# Nanobody swaps against an AlpA family regulator

An arginine sits just beyond the end of a helix, lending a long, positively charged side chain to a loop that continues with two leucines and a proline. It belongs to the target, an AlpA family transcriptional regulator from Cellvibrionales.

Target sequence, possibly one domain of the protein: MSKDKDPHKVSAQDRRLIRLREVQKLTGLSRSYVYELVKRRLLPQPVALVPGGTSRAWVESEILDFIDQRIAERDLEVSHVEAA

Starting nanobody (VHH): DVQLVESGGGLVQPGGSLRLSCAASGFTLSEYTMGWFRQAPGKEREFIGAIRGFTGSTYYAVSEKGRFTISRDNSKNTLYLQMNSLRPEDTAVYYCAAGSPRLWYAYSESDYDYWGQGTLVTVSS

The two are predicted to dock like this:
């Protein structure tokens, strides 16, 4: 399967793994709420840092994409209420 | 009104390729999560994969191992499913569907609100 994006856009140099503290910083979410949203499939699922290990991190670009989708949904909702 | 119309199905030989299209009207396709499902005779509808609204990132059912690729053309408001290395067990009615962009992973029928009528793909020699 081809890579989902152009190789330069998803290369190792363009990727960062971030831990829970940084996810909280970027999103403003509490620790428990981050895990609640993962459980509900509303936030990107974390990755294991070592195969079979328990240490978890998130792909930073996926968290940023989540934020972009929240903004886009707000903008769509705002456009819908202006006619009322 | 919201409408999804699949096309591009037909008869294809094993090992062949086929590209399905899903034309959307009544909404902007790139603002929704768009998914592909299929249903073989006597089976439940099976998730293939999806493309997220806005960002356009894709994800696929674990069972799909790189033979199928989802893409979209926002200028044509059209979703695509590229199917390669087709096998007789890929014979099914293929459906596109639209759902909320709020779910990061939308993989069940209940996650999607609007459905096309389906297009039949038959893989047989």
């Amino acid at each position: 399967m081809s890579k989902d994006k152009d190789p330069h856009k998803v290369s190792a140099q363009d990727r960062r793994l971030i831990r829970l503290r940084e996810v909280q910083k970027l999103t403003g979410l509490s620790r428990s709420y981050v895990y609640e949203l993962v459980k509900r499939r509303l936030l990107p699922q974390p990755v294991a840092l070592v195969p079979g290990g328990t240490s978890r991190a998130w792909v930073e670009s996926e968290i940023l994409d989540f934020i972009d989708q929240r903004i886009a949904e707000r903008d769509l909702e705002v456009s819908h209420v202006e006619a009322a | 009104d919201v409408q999804l119309v699949e096309s591009g199905g037909g008869l294809v030989q094993p090992g062949g390729s086929l590209r399905l299209s899903c034309a959307a009207s009544g909404f902007t396709l790139s603002e929704y999560t768009m998914g592909w499902f299929r249903q073989a005779p006597g089976k439940e509808r099976e998730f293939i994969g999806a493309i997220r609204g806005f960002t356009g990132s894709t994800y696929y059912a674990v069972s799909e191992k790189g033979r199928f690729t989802i893409s979209r053309d926002n200028s044509k408001n059209t979703l695509y499913l590229q199917m390669n290395s087709l096998r007789p067990e890929d014979t099914a009615v293929y459906y596109c569907a639209a759902g909320s962009p709020r779910l990061w992973y939308a993989y069940s029928e209940s996650d999607y609100d609007y459905w096309g009528q389906g297009t039949l793909v038959t893989v047989s020699s």

All structures and binding effects here are model predictions, and experiments might show something different. Numbering runs sequentially along each chain and follows no antibody scheme. Every swap is in the binder, and each candidate is built on and compared with the template, the best design so far.

## Candidate 1: D to W at position 111

The starting design has no reliable placement on the target, so D111, in CDR3, has no assignable contacts. With tryptophan there, the candidate underperforms in silico. It is also unplaced, leaving no contacts to explain the result.

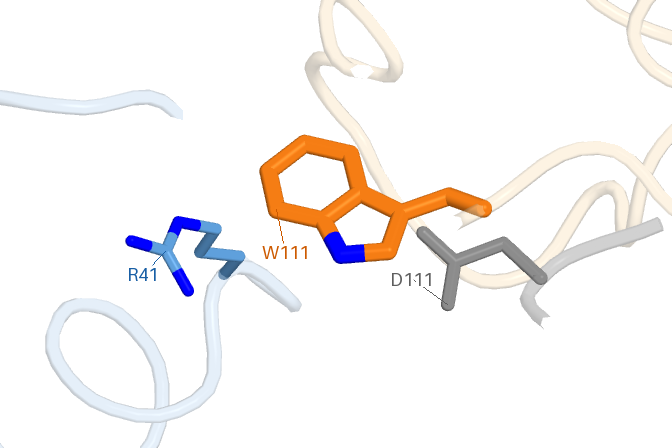
D to W at position 111, with the old side chain in gray, the new one in orange and target R41 in blue. Here and below, any dashes link polar atoms that lie close in one sampled model; the description keeps to bonds found in a majority of the models.

## Candidate 2: D to L at position 111

The same aspartate becomes leucine, a smaller hydrophobic residue than tryptophan. This swap is predicted to weaken binding, and the placement stays uncertain. Both replacements remove a negative charge, which suggests that the carboxylate is useful.

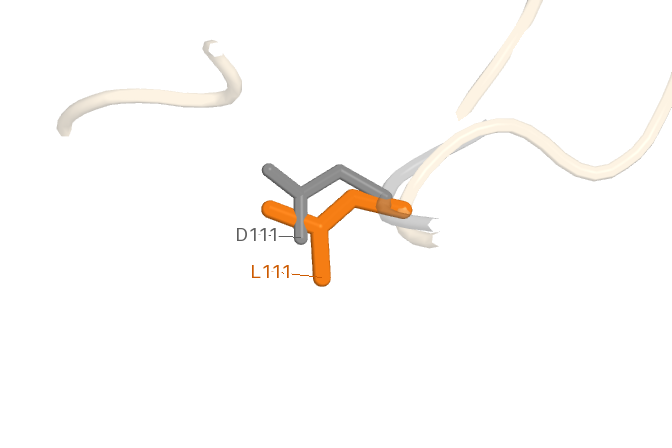
D to L at position 111, with the old binder laid onto the new pose and no target residue near enough to draw.

## Candidate 3: R to L at position 102, L to D at position 103

Two CDR3 neighbours without defined partners change, removing a positive charge and adding a negative one. The candidate is inferior by the score. No dependable complex emerges to show why.

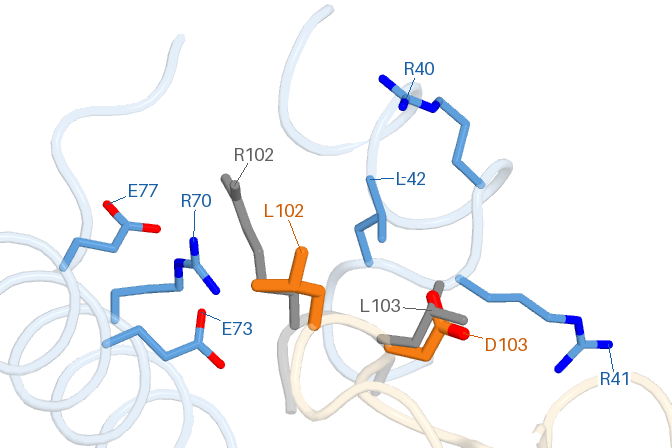
R to L at position 102 and L to D at position 103, with target R40, R41, L42, R70, E73 and E77.

## Candidate 4: T to N at position 55, R to H at position 102, W to R at position 104

A polar swap in CDR2 joins two in CDR3, all at residues with unknown contacts. The result is less likely to bind, by the model. Its position on the target is unresolved, and the three effects cannot be separated.

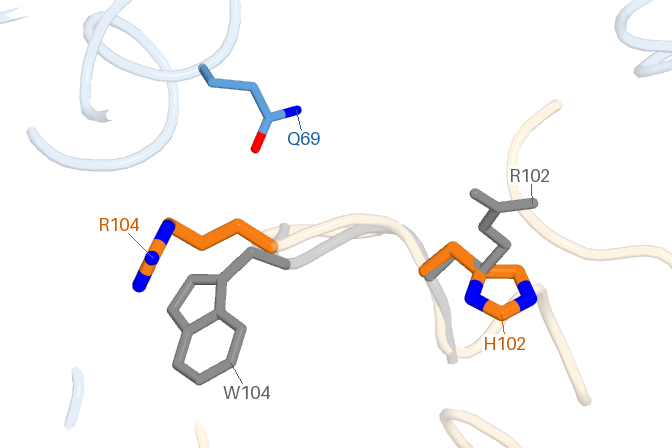
W to R at position 104 and R to H at position 102 near target Q69, with the old binder laid onto the new pose.

## Candidate 5: Y to L at position 105

Y105 in CDR3, also without assigned contacts, trades its ring for a branched aliphatic side chain. The swap is predicted to strengthen binding, and this candidate becomes the template.

A definite complex now appears. L105 lies against target R41 and Q45, and its backbone hydrogen bonds to R41, including a main-chain pairing. Tyrosine has the same backbone groups, so leucine may help by letting this version of the loop settle.

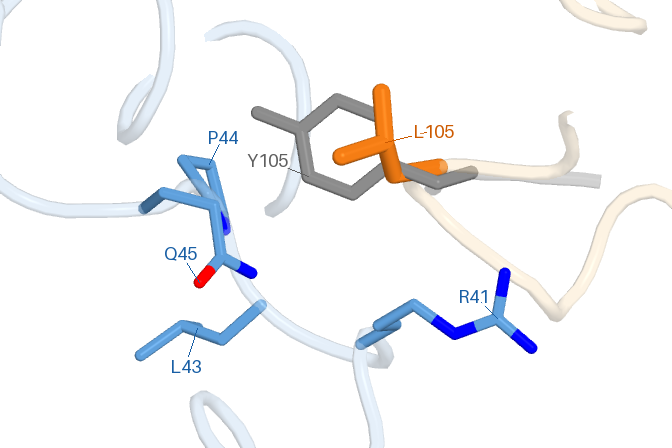
Y to L at position 105, with target R41, L43, P44 and Q45.

## Candidate 6: E to T at position 31, R to Q at position 102, L to Y at position 105

In the template, E31 of CDR1 rests on target L76, and L105 holds target R41 and Q45. R102 forms salt bridges with target E73 and E77, close to the like charge of R70. The three swaps together underperform in silico.

T31 still meets target L76, and CDR2 gains hydrogen bonds to target Q69. However, Q102 only grazes the target, and Y105 loses the main-chain pairing with R41 while keeping another backbone hydrogen bond to it. These losses may outweigh the gains.

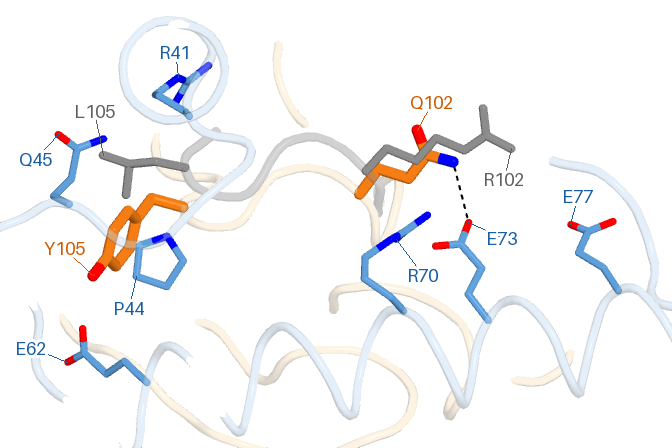
L to Y at position 105 and R to Q at position 102, with target R41, Q45, R70, E73 and E77.

## Candidate 7: R to Q at position 102, W to F at position 104

R102 supplies the salt bridges, while W104 covers target L42, L43, P44, D65 and F66 and pairs its backbone with that of R41. By the score, this candidate is inferior. It has no trustworthy placement, perhaps because the charge and the larger ring go at once.

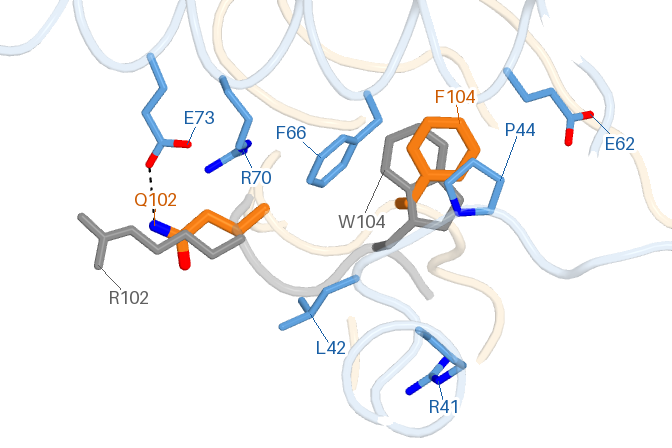
W to F at position 104 and R to Q at position 102, with target R41, P44, F66, R70 and E73.

## Candidate 8: P to Y at position 101, W to R at position 104

The backbone of P101 hydrogen bonds to target Q69, and W104 occupies the largely hydrophobic patch around target F66. Replacing both is predicted to weaken binding greatly, and the complex becomes uncertain. Losing proline may loosen CDR3, and a charged arginine may suit the patch poorly.

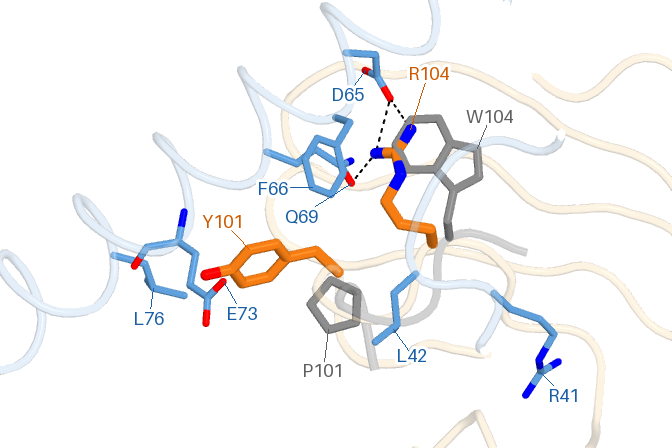
W to R at position 104 and P to Y at position 101, with target R41, L42, D65, F66 and Q69.

## Candidate 9: F to N at position 54, R to K at position 102, L to D at position 105

F54 in CDR2 lies along the target helix at Q69, A72, E73 and L76. R102 pairs with that helix's glutamates, and L105 meets target R41 and Q45. By the model, the candidate is far less likely to bind. No clear arrangement survives. Lysine keeps the charge, so making two hydrophobic contacts polar is a plausible cause, though no swap is isolated.

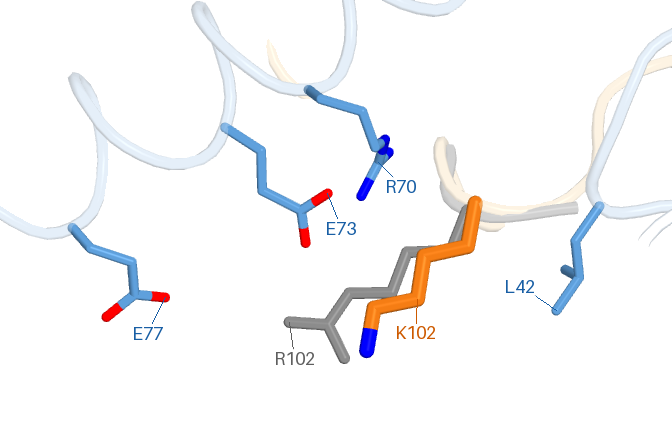
R to K at position 102, with target L42, R70, E73 and E77.

## Candidate 10: W to F at position 104

Only W104 changes, shrinking the ring that spans the target's loop and helix. The candidate underperforms in silico and cannot be placed reliably. In this template, the broader indole appears to help seat CDR3.

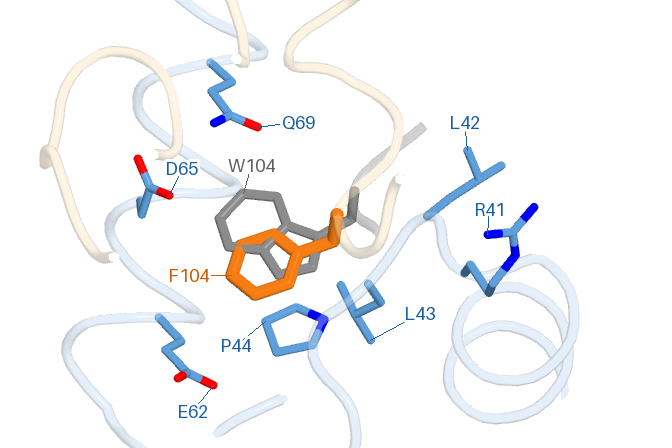
W to F at position 104, with target R41, L42, L43, P44, E62 and D65.

## Candidate 11: F to H at position 54, W to V at position 104

F54 on the target helix becomes more polar, and W104 on the hydrophobic patch becomes much smaller. This pair is far inferior by the score. New contacts cannot be assigned, but reduced nonpolar coverage is a reasonable explanation.

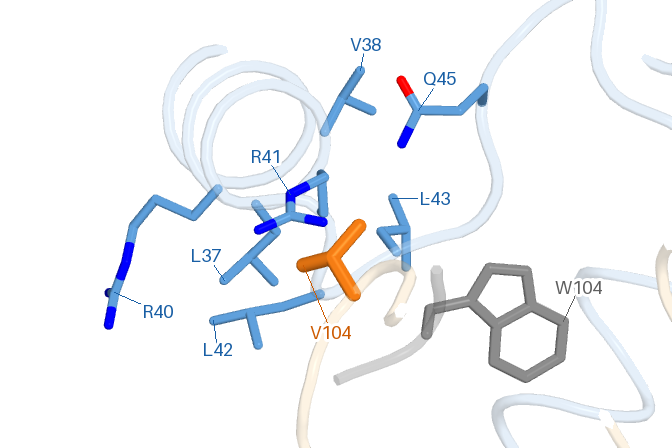
W to V at position 104, with the variant laid onto the earlier pose near target L37, V38, R40, R41, L42, L43 and Q45.

## Candidate 12: R to G at position 102, W to Y at position 104

R102 gives up the side chain that reaches target E73 and E77, while W104, against target F66, becomes a phenol. Binding is predicted to weaken, and the placement is again doubtful. A more flexible loop with less charge and a smaller ring may be harder to seat.

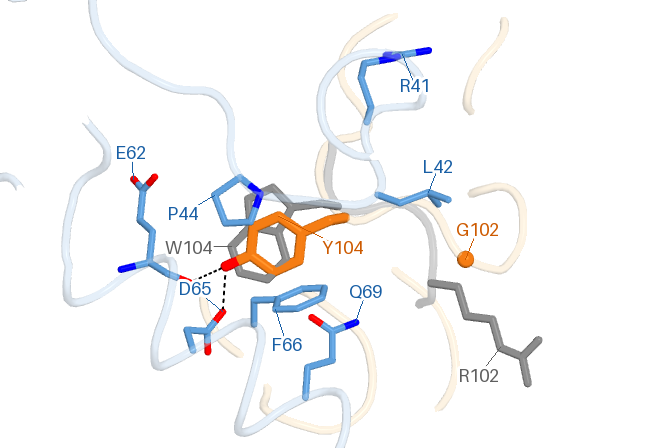
W to Y at position 104 and R to G at position 102, with target R41, L42, P44, D65 and F66.

## Candidate 13: S to N at position 100, W to F at position 104

S100 has no lasting contact with the target, whereas W104 covers the hydrophobic patch. The candidate outperforms in silico, and both swaps join L105 in the template.

The binder shifts. F104 keeps the backbone pairing with target R41 and nestles against L43, P44, E62, D65 and F66. Binder R52, G53 and T55 gain contacts with target Q69, while L105 loses its main-chain pairing and R102 and Y107 lose some packing.

Only N100 separates this design from candidate 10, so it makes the difference when F104 is present. It has no steady target contact either, and may act through the shape of CDR3.

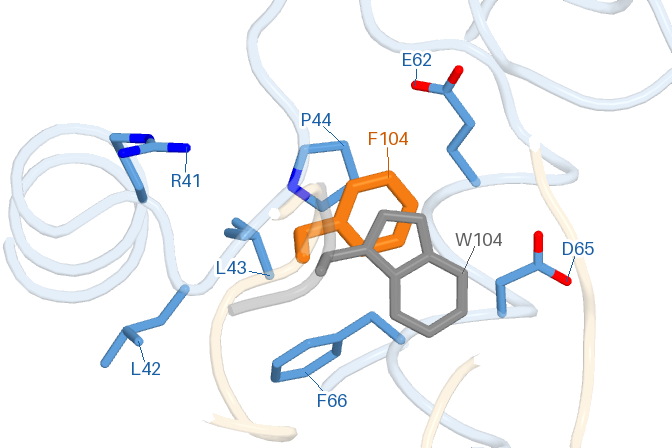
W to F at position 104, with the old binder laid onto the new pose beside target R41, L43, P44, E62, D65 and F66.

## Candidate 14: T to S at position 55, F to T at position 104

T55 leans on target D68 and Q69 and hydrogen bonds to the latter, while F104 fills the patch. These swaps are predicted to weaken binding sharply.

In a shifted complex, S55 keeps its bonds to target Q69 but leaves D68. T104 adds hydrogen bonds to the backbone of target L42 and L43, yet no longer reaches E62, D65 or F66. The new polar bonds apparently cannot replace the lost packing on the helix.

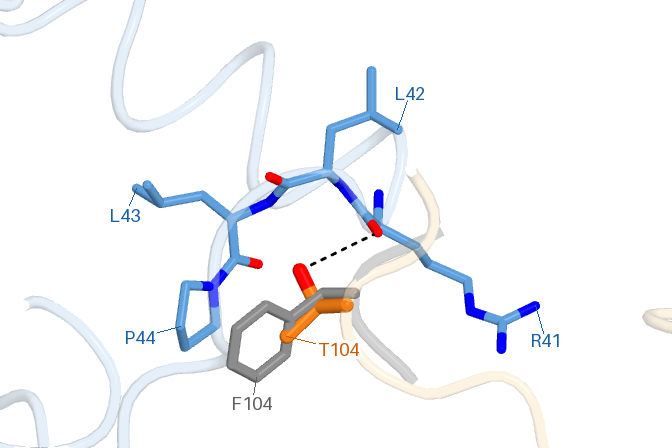
F to T at position 104, with the old binder laid onto the new pose beside target R41, L42, L43 and P44.

## Candidate 15: G to A at position 53, Y to I at position 107

G53 hydrogen bonds through its backbone to target Q69, and Y107 only brushes target R41. The candidate underperforms in silico by a wide margin.

I107 remains peripheral, but the binder moves. A53 scarcely reaches target Q69, and binder R52 and T55 trade contacts with Q69 for contacts with target D65. The added methyl may disturb a turn that favors glycine, although a cost from losing tyrosine cannot be excluded.

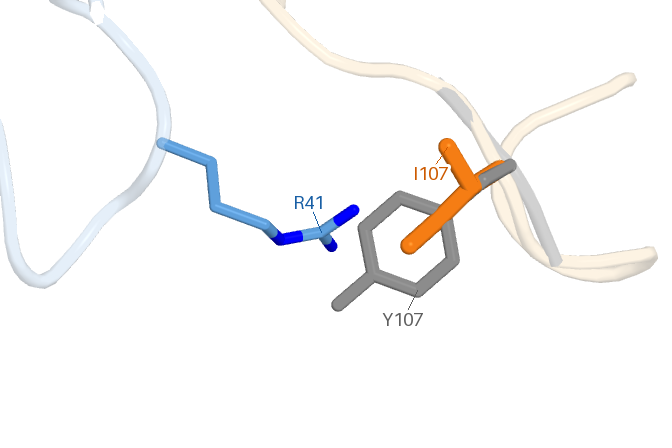
Y to I at position 107 near target R41, with the old binder laid onto the new pose.

## Candidate 16: L to D at position 105, Y to K at position 107

L105 makes a backbone hydrogen bond to target R41, which Y107 touches lightly. With both positions charged, the design is less likely to bind, by the model.

D105 and K107 reproduce those contacts, so the local picture does not explain the result. Elsewhere, binder R52 and S57 engage target D65, while T55 and P101 lose backbone bonds to target Q69. As in candidate 15, exchanging Q69 for D65 may be a poor trade.

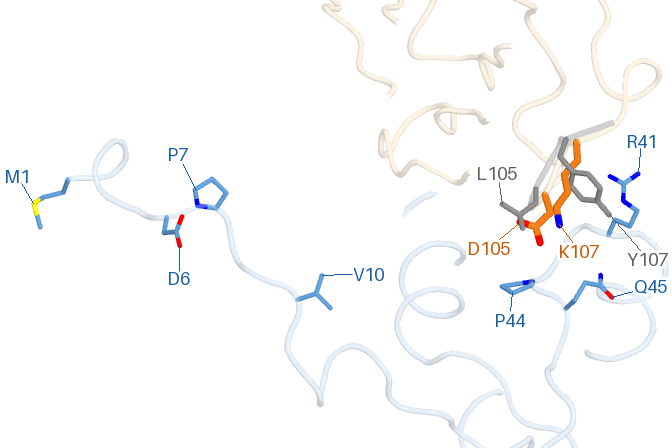
L to D at position 105 and Y to K at position 107, with target D6, P7, V10, R41, P44 and Q45.

## Candidate 17: R to Q at position 102

R102 forms a salt bridge with target E73 while sitting near the positive R70. Neutral glutamine proves far inferior by the score.

Q102 hydrogen bonds to both residues, but binder R52, T55 and P101 each lose a contact with target Q69. In this template, relief from repulsion seems too little to offset the missing salt bridge and the looser hold on the helix.

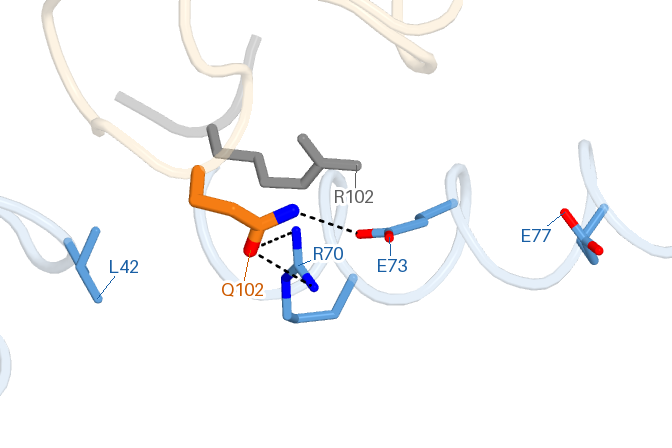
R to Q at position 102, with target L42, R70, E73 and E77.

## Candidate 18: S to R at position 30, R to Q at position 102, L to Y at position 105

S30 in CDR1 has no consistent partner, R102 pairs with target E73, and the L105 backbone bonds to target R41. The combination is predicted to strengthen binding and becomes the template.

The binder shifts again. R30 rests on target L76, and Q102 hydrogen bonds to target R70 and E73. Y105 keeps the backbone bond to target R41 and adds packing and a hydrogen bond with E62. Binder Y107 settles against R41, while E31 leaves L76, and G53 and T55 lose their backbone bonds to target Q69.

Because Q102 alone fares badly, R30 and Y105 must, between them, account for the recovery, possibly through their added contacts. Q102 and Y105 also appear in the inferior candidate 6, so their value seems to depend on the surrounding sequence.

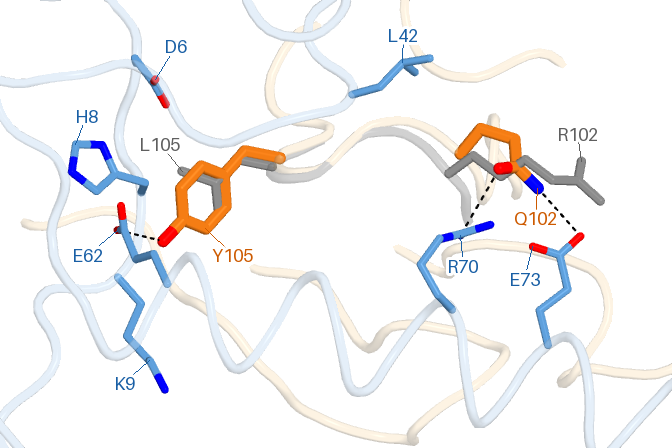
R to Q at position 102 and L to Y at position 105, with target K9, L42, E62, R70 and E73.

## The resulting design

Candidate 18 is the best overall and is far more likely to bind than the start, by the model. It carries R30, N100, Q102 and F104, with position 105 back at its original tyrosine, and its interface is predicted with confidence.

Final sequence: DVQLVESGGGLVQPGGSLRLSCAASGFTLREYTMGWFRQAPGKEREFIGAIRGFTGSTYYAVSEKGRFTISRDNSKNTLYLQMNSLRPEDTAVYYCAAGNPQLFYAYSESDYDYWGQGTLVTVSS

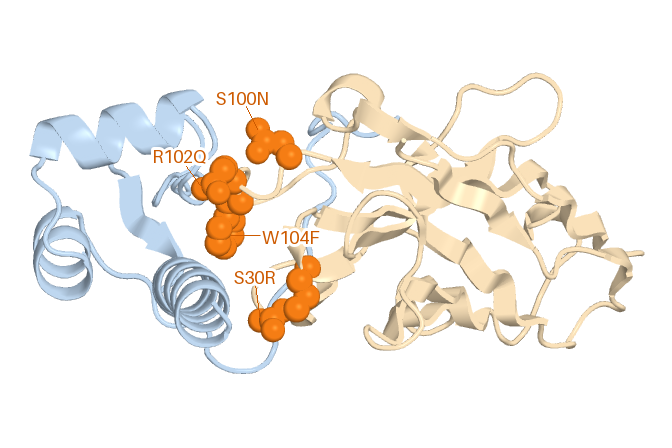
The whole final complex, with the target in pale blue, the binder in pale orange and side chains that differ from the start as orange spheres.

## What this target wants from a binder

The predictions favor a CDR3 that gathers around target R41. Binder positions 104 and 105 provide backbone hydrogen bonds, L103 and Y107 provide packing, and an acidic residue at 111 forms a salt bridge. Position 104 calls for an aromatic ring that reaches from target L43 and P44 to D65 and F66: tryptophan alongside S100, or phenylalanine alongside N100.

Along the target helix, the favored design lays a hydrophobic F54 over A72, E73 and L76, with binder R30 also on L76. It keeps glycine at 53 and holds R52 and T55 against target Q69. Position 102 suits a polar partner for target E73, either arginine or, in the final combination, glutamine. Position 105 also depends on context, with leucine preferred in the starting sequence and tyrosine reaching target E62 in the final one.

The predictions disfavor hydrophobic replacements at 111, along with combinations that put a small or charged residue at 104, a polar one at 54 or aspartate at 105, or that draw CDR2 from target Q69 toward D65. They also favor judging swaps in combination, since F104 and Q102 each underperform when introduced alone, yet both belong to the best design.